Engineer: The target is an HTH iclR-type domain-containing protein from Halobacteria, possibly just one domain of it.

Target sequence: MATKSKTMDDEPEGQVVLGLLGDHPKTKMLLALLTNPDRDYNLSDIARMADADRSTIHRHIDDLLEYGVIKKTRKAGNAWMYQIDKDNGAAEAFANFEWEAIKALGESRDGDE

Starting 64-residue minibinder: SKKIWKYYEVRHKMAKEVKKYGKQSIEEIKKALEELVEGIDDKEIKEEAEKIKKAFIKWLEEKQ

Modelled complex:
């Protein structure tokens, strides 16, 4: 019998979005950065939060930057920090999608309207 | 409109309370979530936060 993680790695928002779209690394990276949209993170933090190895994160970080859904914010030592780009329309749309998916989860199980 | 980011500010505060699971009782966490939402002044944000609070509480109760 599988035991749930004691670090809350399967939070409601991750459960719904990953269940709907699949657990692709890019999706997990975006969800990780949406944990706190006002904070930036280095790649090691993103890898840990997204439960992906560093080489996988390196391959996908450039795609997310190219589409503008994330941005580089500053250099901390020799490493860049990254954050959701709150001014990007696709990032905003993804956040709205996640928000609606979370709300639907709360409503779908014998719950109130 | 950038109101989604105000919603995420509230969601972040709720997630911080939920992460206290195992260190605080589920009842203590539910009370903190209720107080957080009760303190929201903007009616639209408050109404959305109630829906997210409901989802978080359901998720917590699955942990029992």
């Amino acid at each position: 019998m599988a035991t749930k993680s004691k670090t809350m790695d399967d939070e409601p928002e991750g459960q719904v979005v990953l269940g709907l779209l699949g657990d692709h690394p890019k999706t997990k990276m975006l969800l990780a950065l949406l944990t706190n949209p006002d904070r930036d993170y280095n790649l090691s933090d993103i890898a840990r939060m997204a439960d992906a190895d560093r080489s996988t994160i390196h391959r996908h970080i450039d795609d997310l930057l190219e589409y503008g859904v994330i941005k580089k914010t500053r250099k901390a030592g020799n490493a860049w920090m990254y954050q959701i780009d709150k001014d990007n329309g696709a990032a905003e749309a993804f956040a709205n999608f996640e928000w609606e998916a979370i709300k639907a989860l709360g409503e779908s199980r014998d719950g109130d309207e | 409109s950038k109101k989604i980011w105000k919603y995420y500010e509230v969601r972040h505060k709720m997630a911080k309370e939920v992460k206290k699971y195992g260190k605080q009782s589920i009842e203590e966490i539910k009370k903190a979530l209720e107080e957080l939402v009760e303190g929201i002044d903007d009616k639209e944000i408050k109404e959305e936060a109630e829906k997210i609070k409901k989802a978080f509480i359901k998720w917590l109760e699955e942990k029992q």

How does the binder sit?

Analyst: Its first and third helices lie against a mostly helical surface. From helix 1, W5 nestles among target L34, P37, I84, K86, A91, E92 and A95, while Y8 and R11 reach target L34, E98 and W99. Helix 3 covers target W99, I102, K103 and P12. All structures and outcomes here come from computation, with no affinity measured.

Engineer: What does K2H do?

Analyst: It scores level with the parent sequence, the best design so far, which stays in place unless outscored. Near the start of helix 1, lysine forms a salt bridge with target D87. Histidine only grazes D87 and E92, so the bridge seems dispensable.

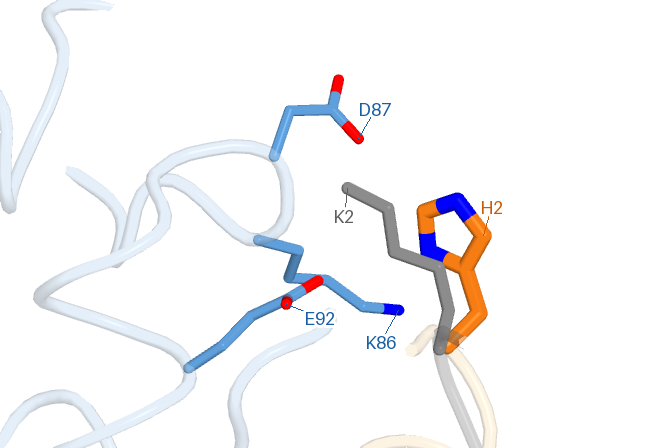
K2H near target K86, D87 and E92, with the old side chain gray, the new one orange and target residues blue. Only one of the repeated predictions is pictured each time, with dashes for its possible hydrogen bonds; the text counts only contacts that most of the models share.

Engineer: And K2Q?

Analyst: Again the score holds steady. Glutamine trades the salt bridge for a hydrogen bond to the backbone of target K86.

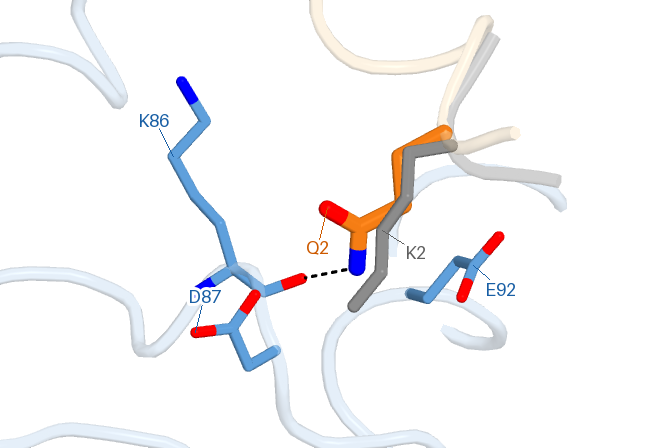
K2Q beside target K86, D87 and E92.

Engineer: What about K2L?

Analyst: This also ties. Leucine makes no lasting target contact, suggesting that this position contributes little.

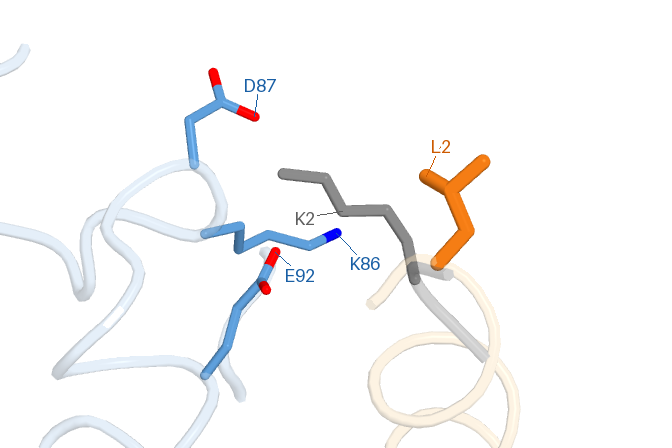
K2L with target K86, D87 and E92.

Engineer: How does W5D fare?

Analyst: It scores below the parent sequence. Tryptophan fills a largely nonpolar pocket and hydrogen-bonds to the backbone of target K86. Small, charged aspartate probably can do neither, although its placement is too uncertain to read contacts.

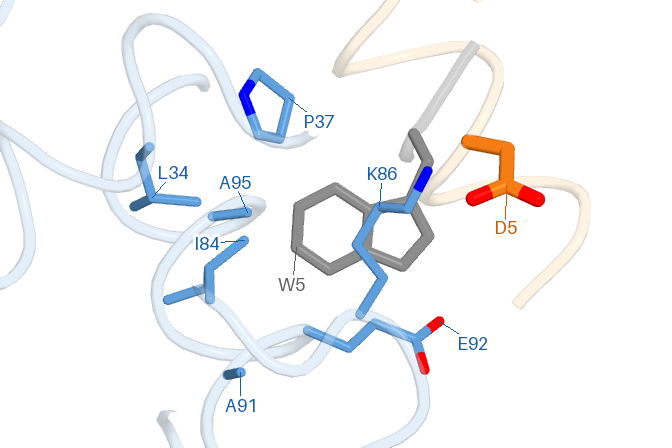
W5D among target L34, P37, I84, K86, A91, E92 and A95.

Engineer: What happens with I4L and Y7T together?

Analyst: The pair scores below the parent sequence. In helix 1, I4 rests against target A95, N96 and W99, and Y7 against W99. The new design has no reliable docking arrangement. Threonine may be too short, but either mutation could be responsible.

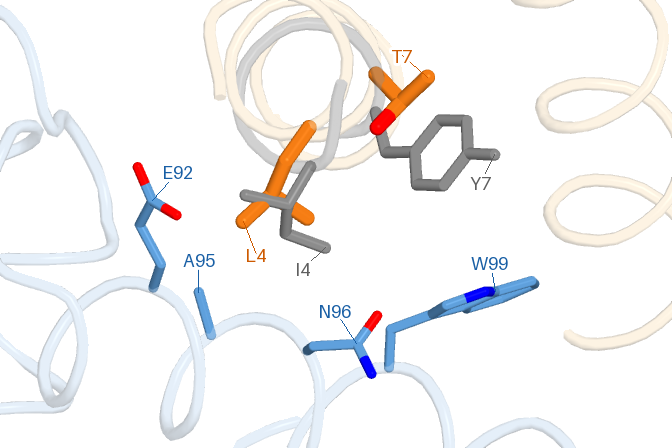
I4L and Y7T near target E92, A95, N96 and W99.

Engineer: What about R11E?

Analyst: Its score falls below the parent's. Arginine makes salt bridges with target E13 and E98 and a hydrogen bond to the L34 backbone. Glutamate plausibly suits this acidic patch poorly, though the modelled complex is too uncertain to show how.

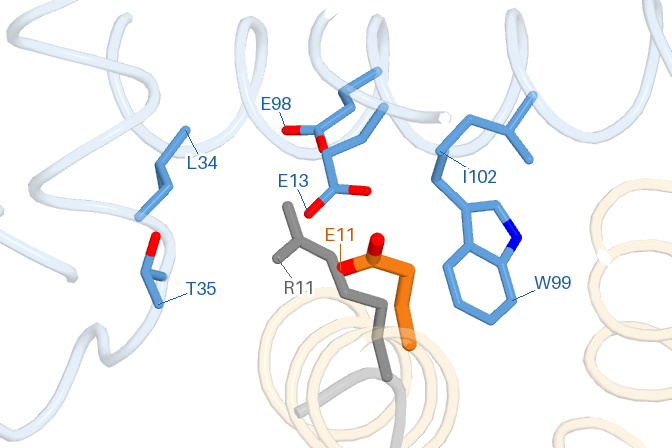
R11E with target E13, L34, T35, E98, W99 and I102.

Engineer: And K58I, in helix 3?

Analyst: The score hardly moves. Lysine's hydrogen bond to the backbone of target G106 goes, while isoleucine leans against G106 and R109. Binder K54 gains a salt bridge with target D110, which may offset the loss.

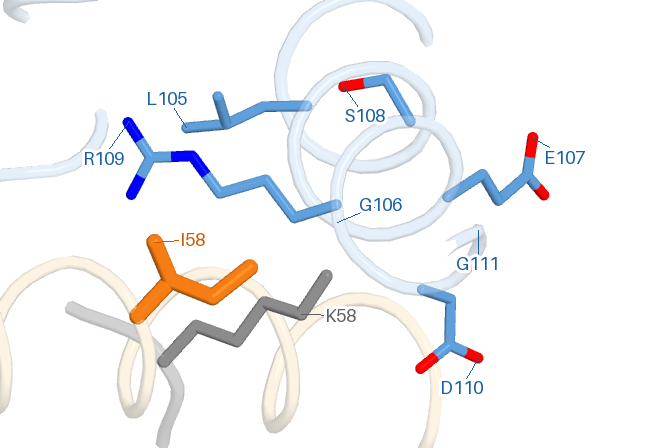
K58I beside target L105 through G111.

Engineer: What does Y8M do?

Analyst: It scores far above the parent sequence and takes its place. Tyrosine touches target L34, P37, A95 and W99, hydrogen-bonding to E98 and the A95 backbone. Methionine keeps only L34 and A95, yet binder R11 gains a hydrogen bond to the target T35 backbone, and binder K54 and F56 reach target G106 and I102. A slimmer, flexible side chain may let both helices settle better.

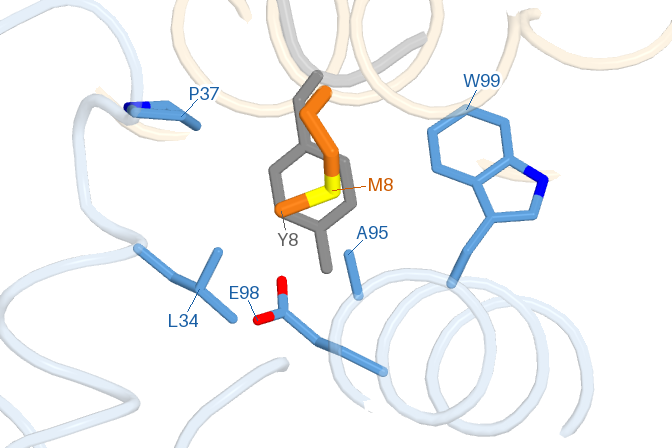
Y8M among target L34, P37, A95, E98 and W99.

Engineer: With M8 carried forward, how does W5E fare?

Analyst: It lands far below the parent sequence. Tryptophan's pocket contacts give way to an unreliable placement. As with aspartate, an acid seems a poor substitute for a broad ring against target L34, P37 and I84.

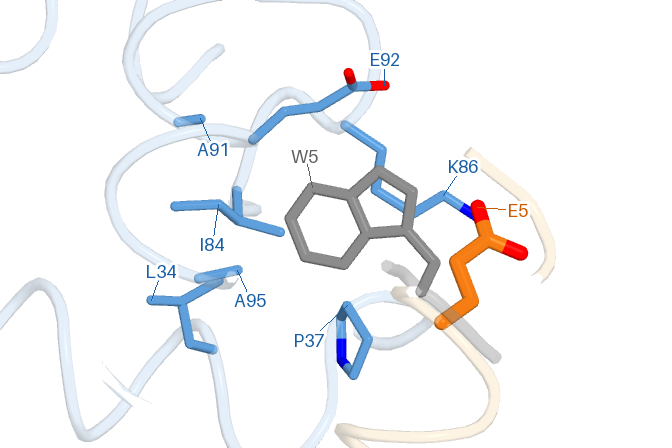
W5E among target L34, P37, I84, K86, A91, E92 and A95.

Engineer: What about I4N with E9K?

Analyst: Together they score below the parent sequence. Asparagine hydrogen-bonds to target E92 and still touches N96, but loses isoleucine's contacts with A95 and W99. Further along helix 1, lysine removes an acid near target D38 while scarcely reaching it. Lost nonpolar contact is a plausible cause, though neither mutation is isolated.

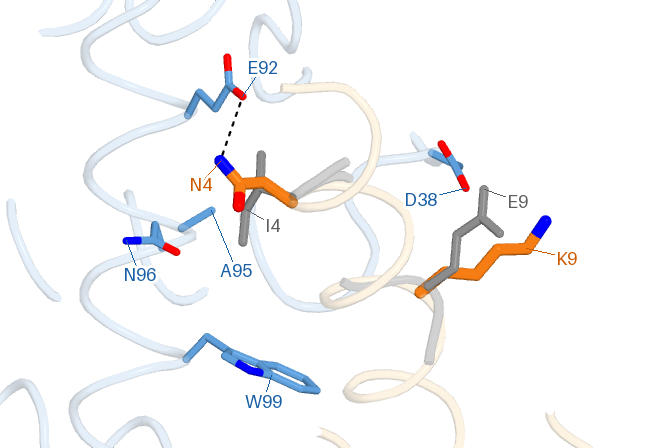
I4N and E9K near target D38, E92, A95, N96 and W99.

Engineer: And W59P?

Analyst: That design scores below the parent sequence. Late in helix 3, tryptophan now covers target D10, E11 and P12 and hydrogen-bonds to Q15. Proline maintains none of this and, lacking a backbone NH, may also distort the helix.

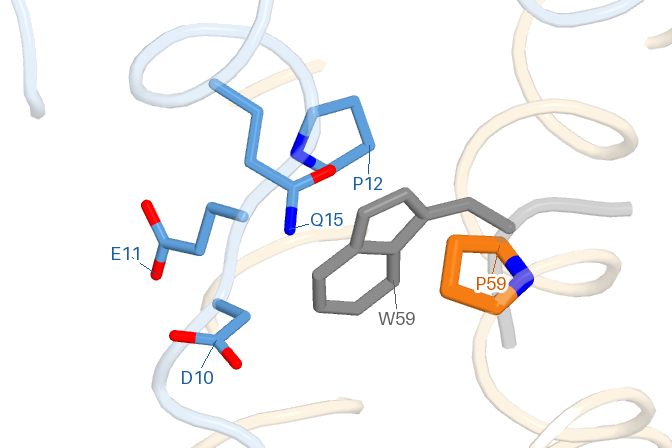
W59P beside target D10, E11, P12 and Q15.

Engineer: What do K16E and I52V do together?

Analyst: They score above the parent sequence, and both are kept. Position 16, in helix 1, has no persistent target contact either way. In helix 3, the smaller valine touches target W99, I102 and K103 just as isoleucine does. The contacts explain neither the gain nor which mutation supplies it.

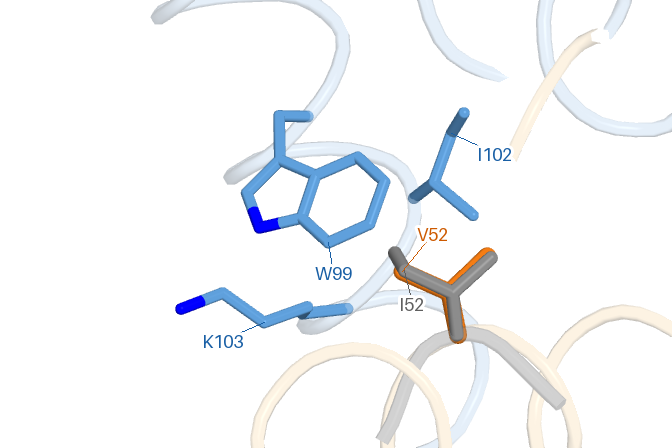
I52V against target W99, I102 and K103.

Engineer: How about E48H?

Analyst: It drops far below the parent sequence. This helix 3 glutamate hydrogen-bonds to target W99 and forms a salt bridge with K103. Histidine touches both and hydrogen-bonds to K103, but loses the bridge and the bond to W99. Those likely outweigh any repulsion between glutamate and nearby target E100.

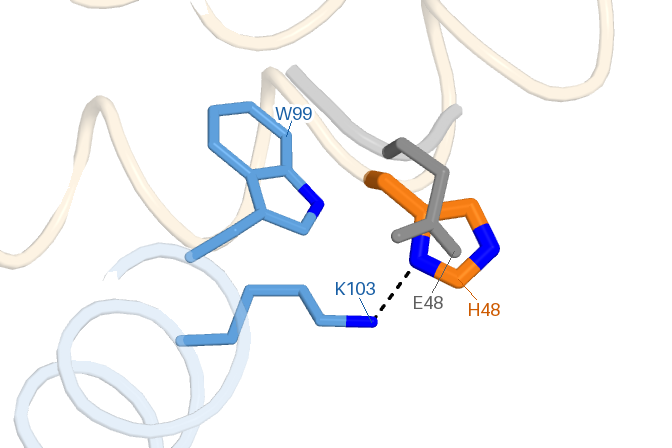
E48H beside target W99 and K103.

Engineer: And H12M with F56Y?

Analyst: The design scores about even with the parent sequence. In helix 1, methionine still touches target N36 but gives up histidine's hydrogen bonds to N36 and the T35 backbone. In helix 3, tyrosine keeps target P12, loses I102 and hydrogen-bonds to E13. The effects may cancel, or both may be small.

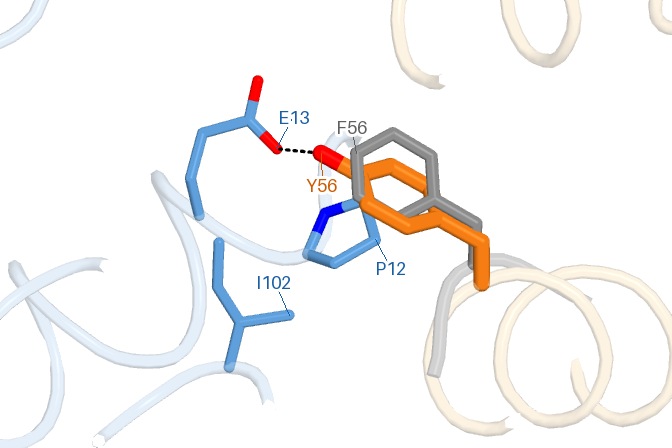
F56Y near target P12, E13 and I102.

Engineer: What does A55V do?

Analyst: It leaves the score essentially unchanged. Valine meets target I102 as alanine does, though binder R11 and F56 lose contact with that residue. This spot on helix 3 apparently tolerates a little extra bulk.

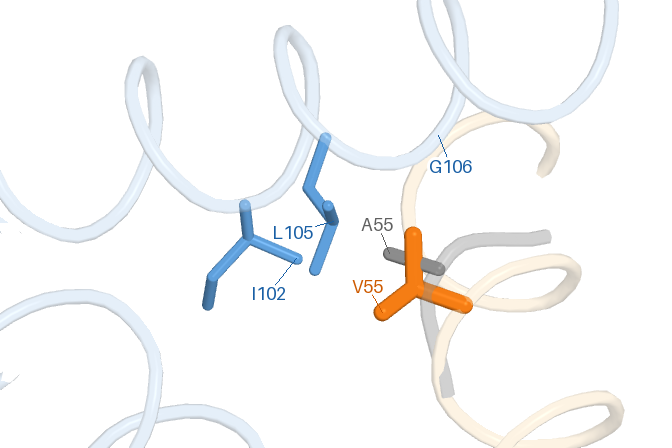
A55V with target I102, L105 and G106.

Engineer: How does R11E fare in the current parent sequence?

Analyst: It scores below this one too. Glutamate retains contact with target W99 and I102, but loses the E98 salt bridge and the hydrogen bonds to the L34 and T35 backbones. It also brings negative charge close to target E13 and E98.

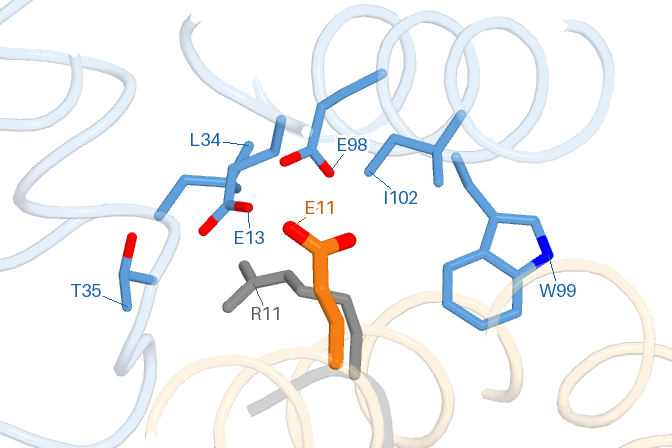
R11E among target E13, L34, T35, E98, W99 and I102.

Engineer: What about A55K?

Analyst: The score sinks far below the parent's. Lysine loses alanine's contact with target I102 and only brushes P12. The binder repositions, and its R11 loses both hydrogen bonds to the target backbone. A long, charged side chain probably cannot fit where alanine and valine do.

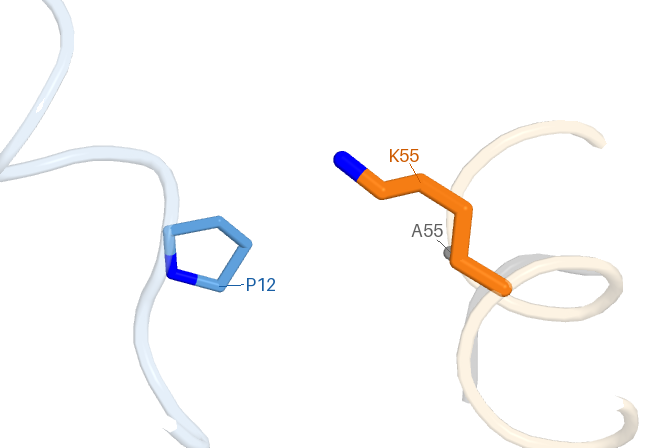
A55K near target P12, with the old binder overlaid on the new pose.

Engineer: And R11M?

Analyst: It scores far below the parent sequence. Methionine touches target E13, E98, W99 and I102, but offers neither the salt bridge nor the backbone hydrogen bonds. Since a neutral replacement suffers too, losing arginine's polar interactions seems to matter beyond any repulsion.

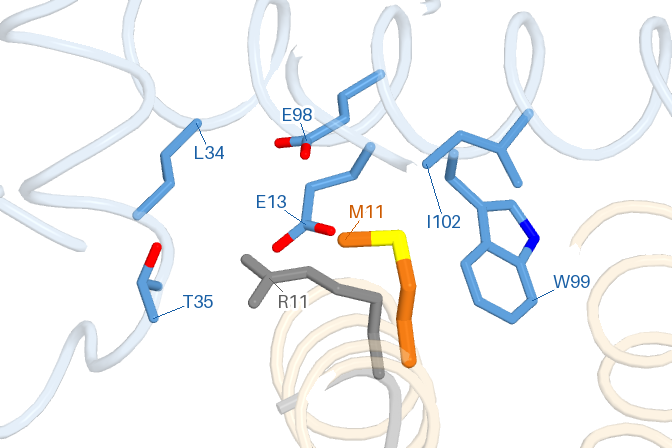
R11M among target E13, L34, T35, E98, W99 and I102.

Engineer: What does Y7K do?

Analyst: It scores above the parent sequence and is kept. Lysine lies against target W99 as tyrosine does, so a ring seems unnecessary here. Binder K51 gains a salt bridge with target E107 and no longer sits close to the positive K103. That may help, although binder F56 loses target I102 and binder W59 swaps its hydrogen bond from target Q15 to the D10 backbone.

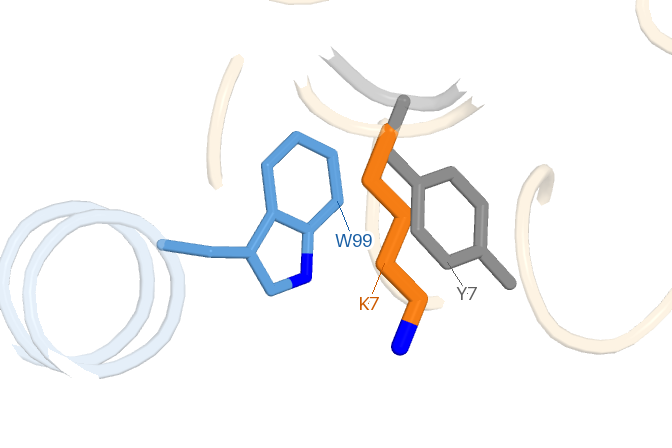
Y7K against target W99.

Engineer: Which design is best overall?

Analyst: The one carrying Y7K, Y8M, K16E and I52V, which scores far above the start and has a confidently predicted interface.

Final sequence: SKKIWKKMEVRHKMAEEVKKYGKQSIEEIKKALEELVEGIDDKEIKEEAEKVKKAFIKWLEEKQ

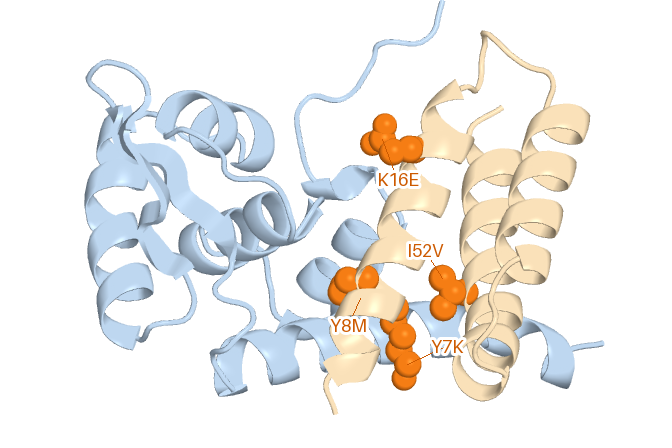
The final complex, with the target pale blue, the binder pale orange and side chains that differ from the start as orange spheres.

Engineer: What does this target want from a binder?

Analyst: On binder helix 1, the predictions favor tryptophan at 5 for the pocket around target L34, P37 and I84, methionine over tyrosine at 8, and arginine at 11 for target E98 and the L34 and T35 backbones. Lysine is preferred to tyrosine at 7. Isoleucine at 4 looks worth keeping, though it changes only in paired mutations.

On helix 3, they favor glutamate at 48 for target W99 and K103, a small nonpolar residue at 55 against target I102, and tryptophan at 59 over target P12. Valine at 52 is supported only together with glutamate at 16. Binder positions 2 and 58 appear tolerant.

The predictions argue against acids at binder positions 5 and 11, methionine at 11, histidine at 48, lysine at 55 and proline at 59.